An antibody Fv against the ribosomal processing protease Prp

The surface covered by this antibody Fv spanned helices, loops and strand residues of Prp, a ribosomal processing cysteine protease from Lachnospiraceae. All structures and effects on binding described here came from computational prediction, not from experiment.

Target sequence: MPSVVFLYSERSETGMIHVKIRPDGLSVDGHAGAGPYGHDIVCAAVSALTFTLEAALRELSQDGIESCTEPAGHVSVKWQKLSDTGRAYVDAWFLGICMVANSYNCITFV

Starting heavy (HC) and light (LC) variable domains: VH: QVQLQESGGGLVNLGGSMTLSCVASGFYFQYYMMSWVRQTPEKTLELVAAIEPLDGGPYYPDTLKGRVTISRDNAKKTLYLQMSSLNFEDTALYYCARLGPIYGEMQYWGQGTTVTVSS VL: DIELTQSPPSLPVSLGDQVSISCRSSQSLEDENGISLLHWYLQKPGQSPKLVIYKVDDRYSGVPDRFSGSGSGTDFTLKISRVAAEDLGLYFCSQVTEESLTFGSGTKLEIK

The two are predicted to dock like this:
């Protein structure tokens, strides 16, 4: 079940990058293994988007966040309240994730 | 600037069918969750349907399942609502709305198109 | 579905007044982390609804700081500290949960 909006359907496939969005945070799980065409490129793109978001929230909008990169292949970012600027950064991150998902069939929203 | 424009409303007979359209501009339509919301003559608001970004799945309230179909044509930046077996309770002003991805707040609404069901 | 009951249904005011509009849900809106997705919209006469407050207490872009939101669980409030003419109209709360997306019964803010 989606954790942010009930309208996002849950889909799960082995070898996919799993993206979870909640009102108070997000997480990305991309694990090694046989995956669809473009998996490594998608892992790199999603990682760049997510670490850039973390840095933007921490350094540019100075929003209070907690992040975690354990276990291997996992990234999460959590917040309690976002500034208007921080909200815009999260929205931009989501657009970026959707653009990658539109180009490569390697992302599942959970 | 974000714009949403509904069309396809009008007078329709009891038991009939119709299709509403909403043309979007000023944003990357395919990346947003979209919805139809109706406002009754008593001014009550009700979600009719929603649809996920991209090739996403539809959502319908239980009371409307089986009678409505939401769809999107991302190339034409157009959202659709098909309704069948229309009854008097379907008389309303139908809005197209864009939802925020994280909180589901409806930041942008169209002008609405009126559906009137008559016998 | 989760019912949202607003009170009062009609609220006559004078310009400059401080007012409060109540929204009560039939069950808690909190998710497992205590977050409620409760939003407020204003529909001015002859216009479409417009977002005012989202996620209980966050003002939407361009909304004046005389608007504020509060609440938790089942009880939520929208406050306007100094009512202006452009604030008149029909107010709706709305909730987003895993079960549904529903709107409140409405509160009409109008001149005495």
């Amino acid at each position: 079940m989606p954790s942010v909006v009930f309208l996002y359907s849950e889909r799960s496939e082995t070898g996919m990058i799993h993206v979870k969005i909640r009102p108070d945070g997000l997480s990305v799980d991309g694990h090694a293994g046989a995956g669809p065409y473009g998996h490594d490129i998608v892992c790199a793109a999603v990682s760049a988007l997510t670490f850039t978001l973390e840095a933007a929230l921490r350094e540019l909008s100075q929003d209070g966040i907690e992040s975690c990169t354990e276990p291997a292949g996992h990234v999460s970012v959590k917040w309690q309240k976002l500034s208007d600027t921080g909200r815009a950064y999260v929205d931009a991150w989501f657009l970026g994730i959707c653009m990658v998902a539109n180009s490569y069939n390697c992302i599942t929203f959970v | 600037q974000v714009q949403l424009q509904e069309s396809g409303g009008g007078l329709v007979n009891l038991g009939g069918s119709m299709t509403l359209s909403c043309v979007a501009s000023g944003f990357y339509f395919q990346y947003y969750m979209m919805s139809w919301v109706r406002q009754t003559p008593e001014k009550t608001l009700e979600l009719v349907a929603a649809i996920e970004p991209l090739d996403g799945g539809p959502y319908y309230p239980d009371t409307l399942k089986g009678r409505v179909t939401i769809s999107r044509d991302n190339a034409k930046k157009t959202l659709y609502l098909q309704m069948s077996s229309l009854n008097f309770e379907d008389t309303a002003l139908y809005y197209c709305a864009r939802l925020g991805p994280i909180y589901g707040e409806m930041q942008y609404w169209g002008q609405g198109t009126t559906v009137t069901v008559s016998s | 579905d989760i019912e949202l009951t607003q009170s009062p249904p009609s609220l006559p005011v004078s310009l400059g007044d401080q007012v409060s509009i109540s929204c009560r849900s039939s069950q808690s809106l909190e998710d497992e982390n205590g977050i409620s997705l409760l939003h407020w919209y204003l529909q001015k006469p002859g216009q479409s609804p417009k977002l005012v407050i989202y996620k209980v207490d966050d003002r939407y872009s361009g909304v004046p700081d005389r608007f504020s939101g509060s609440g938790s669980g089942t009880d939520f409030t929208l406050k306007i500290s100094r009512v202006a003419a452009e604030d008149l109209g029909l107010y709706f709360c709305s909730q987003v949960t895993e079960e549904s997306l529903t709107f409140g019964s409405g509160t009409k803010l109008e001149i005495k």

Numbering is sequential along each chain, and residues without an HC or LC label belong to Prp. Initially, HC covered the helical stretch from R87 to N102, LC met R22 to D24 and K81, and both reached the N-terminal segment. Each mutant was compared with its parent, the best design so far.

Predicted binding was preserved under HC E52->T, in CDR-H2. The glutamate had lain against L7 and Y8 and hydrogen-bonded to the S9 backbone. The shorter threonine kept only L7, suggesting that the other contacts brought little net benefit. The parent was retained.

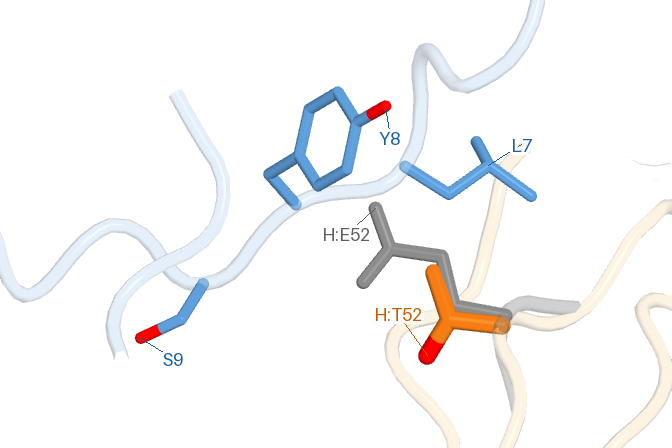
HC E52->T is shown with the old side chain in gray, the new one in orange, and target L7, Y8 and S9 in blue. Here and below, any dashes link polar atoms that lie close in one sampled model; the text follows the consensus of the predictions, so the two can differ.

The HC Y32->F + LC I35->D mutant was predicted to be a far weaker binder than the parent and was discarded. In CDR-H1, phenylalanine lost the tyrosine's contact with L95. In CDR-L1, isoleucine had rested on P23 and D24, whereas aspartate merely grazed Q80. A carboxylate near D24 may have been repelled, although the effects of the two changes could not be separated.

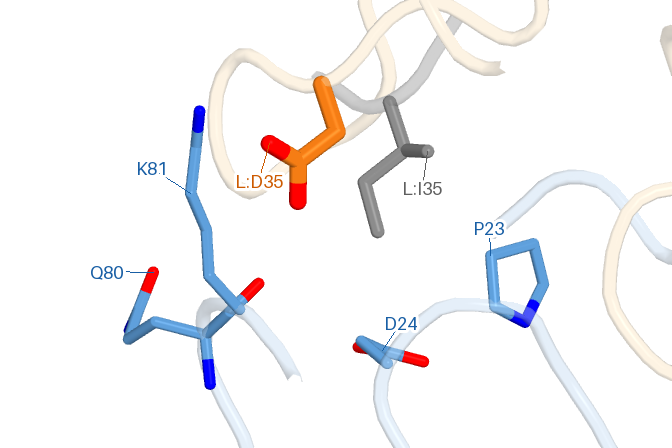
LC I35->D is shown with target P23, D24, Q80 and K81.

Introduced into CDR-H2, HC L54->P was a setback for modelled binding and was not kept. Leucine had leaned on N102, while proline only brushed R11 and N102. The Fv shifted, and both HC Y59 and LC L101 lost F6, perhaps because proline's constrained backbone reshaped the loop.

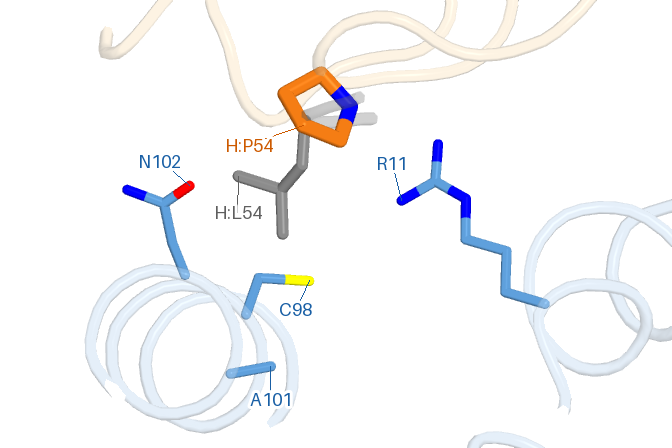
HC L54->P is shown with target R11, C98, A101 and N102.

According to the model, LC T97->I in CDR-L3 likely diminished binding, so the parent stood. Threonine had only skimmed F6, and isoleucine made no lasting contact. So small a difference did not explain the result.

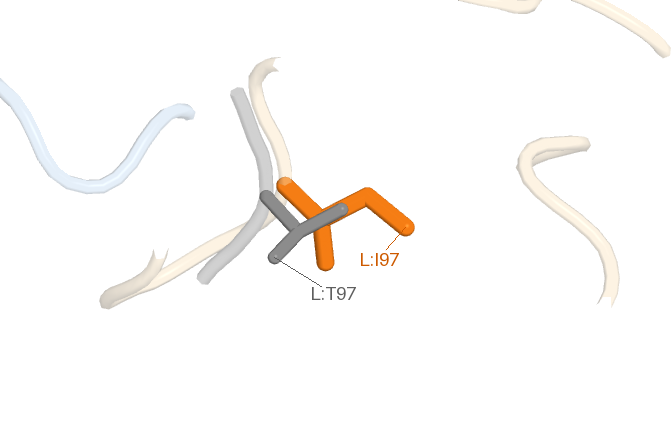
LC T97->I is shown with no target residue close enough to be drawn.

With HC P53->F in CDR-H2, the Fv was predicted to bind more tightly, and this mutant became the parent. Proline had contacted Y8, whereas phenylalanine reached F94, C98 and F109. The larger aromatic ring probably covered a hydrophobic patch that proline could not reach.

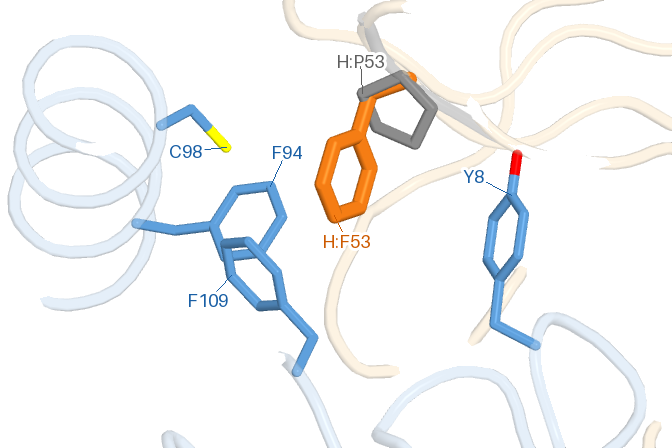
HC P53->F is shown with target Y8, F94, C98 and F109.

Computed binding was essentially unchanged under LC E98->D, in CDR-L3, and the change was not adopted. Glutamate lay against V5 in this parent, but the shorter aspartate only grazed F6, and LC E32 no longer rested on R22. Neither loss appeared costly.

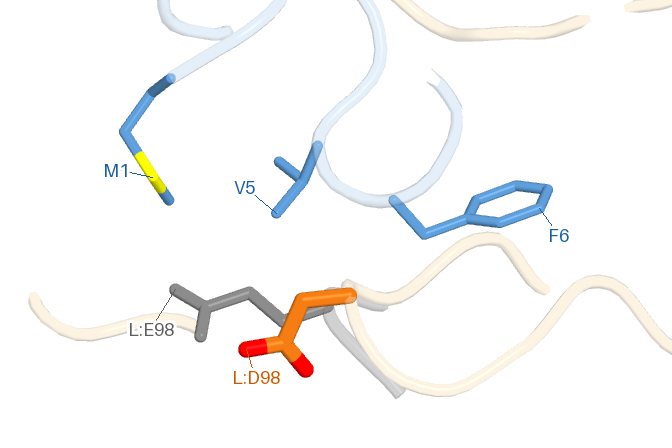
LC E98->D is shown with target M1, V5 and F6.

The framework mutant LC Y54->Q was a stronger predicted binder than the parent and replaced it. Tyrosine had lightly touched D84 and R87, while glutamine brushed only R87. Elsewhere, HC I102 gained contact with R87, HC E52 lost Y8, and LC D58 lost its salt bridge to K81. Removing the ring may have helped indirectly, by letting CDR-H3 settle against the helix.

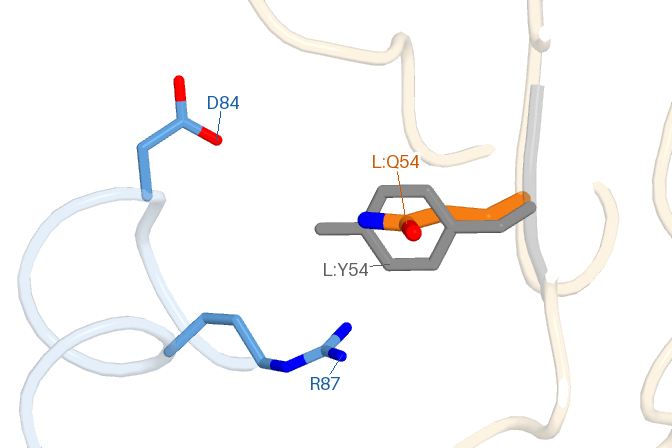
LC Y54->Q is shown with target D84 and R87.

Introduced together, HC E52->Q + HC P101->F improved modelled binding, and both were carried forward. Glutamine exchanged the glutamate's contacts, by then F6 and S9, for contact with L7 and a hydrogen bond to its backbone. In CDR-H3, proline had met only F94 in this parent, whereas phenylalanine spanned D91, F94 and L95. An amide able to donate a hydrogen bond and a broader nonpolar surface were both plausible contributors, but neither was tested alone.

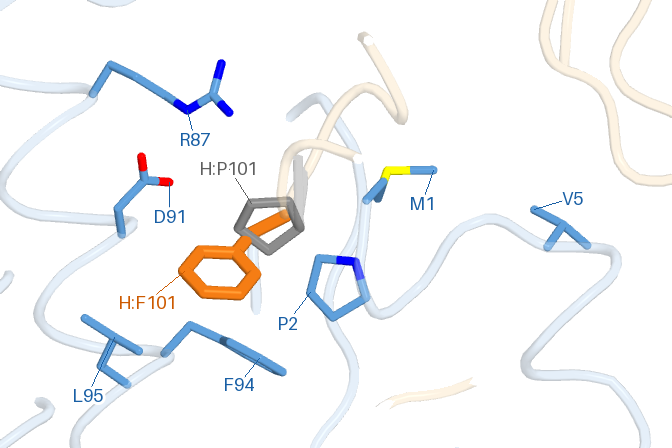
HC P101->F is shown with nearby target residues, including D91, F94 and L95.

The model indicated that HC L99->P, in CDR-H3, likely had no effect on binding, and the parent was kept. Neither residue held a steady contact with Prp. HC M33 lost V4 and L7 without an evident penalty.

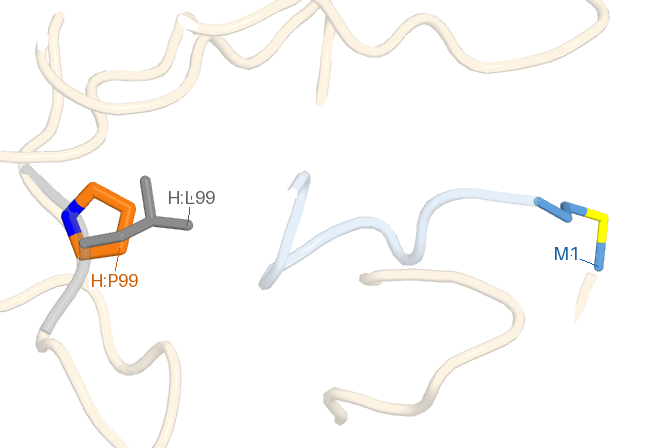
HC L99->P is shown with target M1.

With HC Y31->F + HC M33->I in CDR-H1, the Fv was expected to bind much like the parent, which stayed in place. Phenylalanine kept the tyrosine's contacts with L95, C98, M99 and N102, suggesting that the ring sufficed without its hydroxyl. Methionine had lain against V4 and L7, whereas isoleucine scarcely reached V4, and the Fv moved on the target.

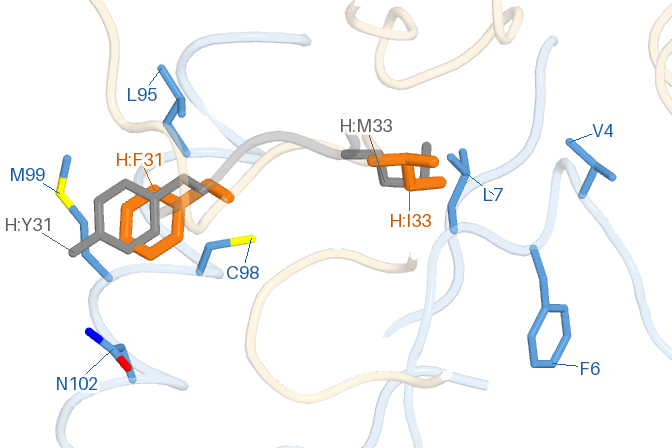
HC Y31->F + HC M33->I is shown with target V4, F6, L7, L95, C98, M99 and N102.

Predicted binding was impaired under HC F101->W + HC Y103->M, in CDR-H3, and the pair was dropped. Tryptophan still covered D91, F94 and L95, and methionine still met P23, but HC Y32 lost L95 and HC I102 lost V90. The bulkier indole may have displaced its neighbours, or the flexible methionine may have supported the loop less well.

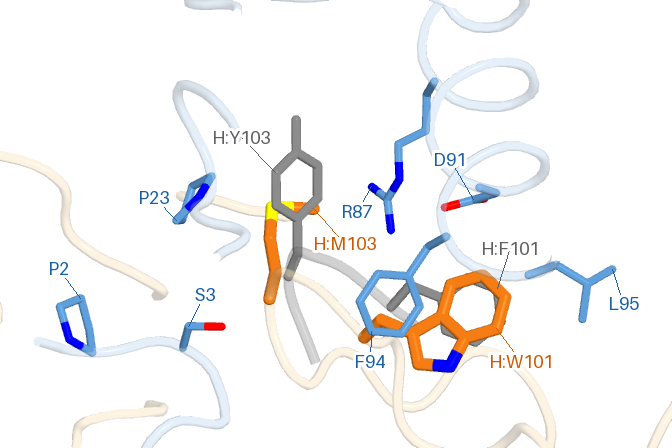
HC F101->W + HC Y103->M is shown with target residues including P23, D91, F94 and L95.

The LC N33->D + LC Q54->Y mutant was computed to be a weaker binder than the parent and was set aside. In CDR-L1, asparagine had hydrogen-bonded to D24. Aspartate instead brought a like charge beside D24 and formed a salt bridge to R22, while LC D31 lost its own. With the framework tyrosine restored, LC D58 again paired with K81 and HC I102 lost R87. Repulsion may have contributed, but the reversion also undid an earlier favourable change.

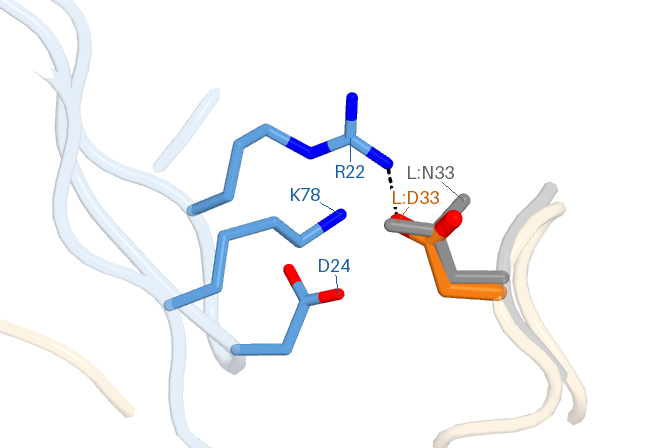
LC N33->D is shown with target R22, D24 and K78.

Placed in CDR-L2, LC D57->N was neutral for predicted binding and was not retained. The aspartate, initially salt-bridged to K81, hardly touched it in this parent, and asparagine made no stable contact. There was apparently little left to lose.

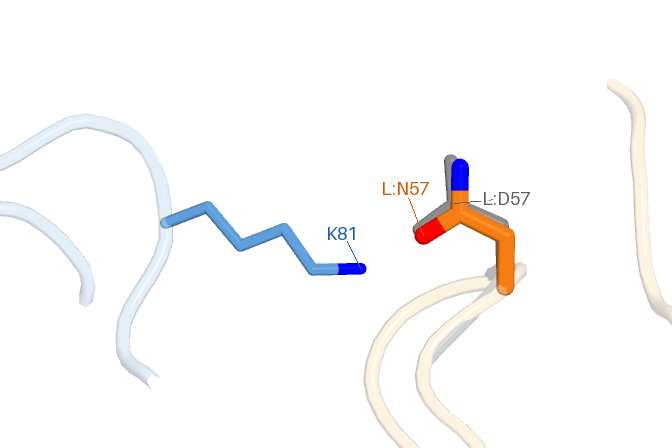
LC D57->N is shown with target K81.

By the model's account, HC A50->M in CDR-H2 likely left binding unchanged, so the parent remained. Alanine had just reached L7, while the longer methionine settled against V4. This added nonpolar contact brought no evident gain.

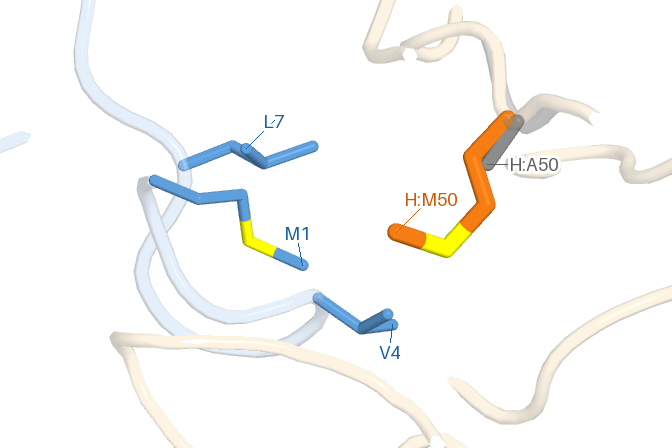
HC A50->M is shown with target M1, V4 and L7.

The best design overall carried HC E52->Q + HC P53->F + HC P101->F + LC Y54->Q. It was predicted to bind far better than the starting Fv, with a confidently modelled interface.

Final sequences: VH: QVQLQESGGGLVNLGGSMTLSCVASGFYFQYYMMSWVRQTPEKTLELVAAIQFLDGGPYYPDTLKGRVTISRDNAKKTLYLQMSSLNFEDTALYYCARLGFIYGEMQYWGQGTTVTVSS VL: DIELTQSPPSLPVSLGDQVSISCRSSQSLEDENGISLLHWYLQKPGQSPKLVIQKVDDRYSGVPDRFSGSGSGTDFTLKISRVAAEDLGLYFCSQVTEESLTFGSGTKLEIK

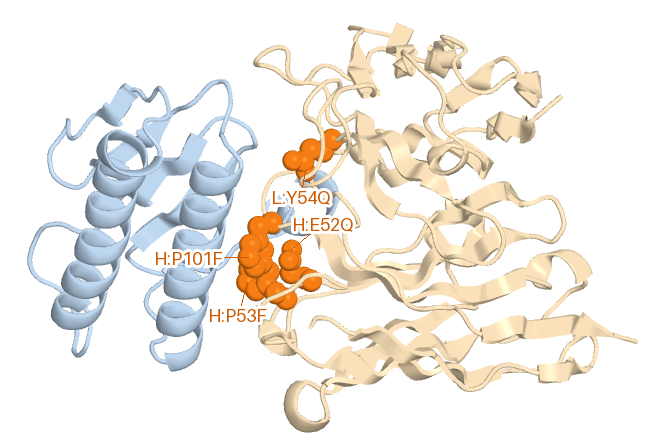
The final complex is shown with Prp in pale blue, the Fv in pale orange, and side chains that differ from the start as orange spheres.

Taken together, the predictions favoured aromatic rings on the hydrophobic face of Prp. The clearest case was HC F53, against Y8, F94, C98 and F109. HC F101 covered D91, F94 and L95, though its benefit was seen only alongside HC Q52, whose amide bonded to the L7 backbone. Either tyrosine or phenylalanine at HC 31 covered the helix from L95 to N102. Near R87, the preferred arrangement combined aliphatic HC I102, acidic HC E105, and glutamine rather than tyrosine at LC 54. Acidic LC D31 and LC E32 paired with R22, while neutral LC N33 and nonpolar LC I35 met the loop at P23 and D24.

The predictions disfavoured proline at HC 54 and isoleucine at LC 97. On the less certain evidence of paired changes, they also argued against aspartate at LC 33 or LC 35, close to D24, and against combining tryptophan at HC 101 with methionine at HC 103. Salt bridges to K81 appeared dispensable, and extra contact with V4 offered little.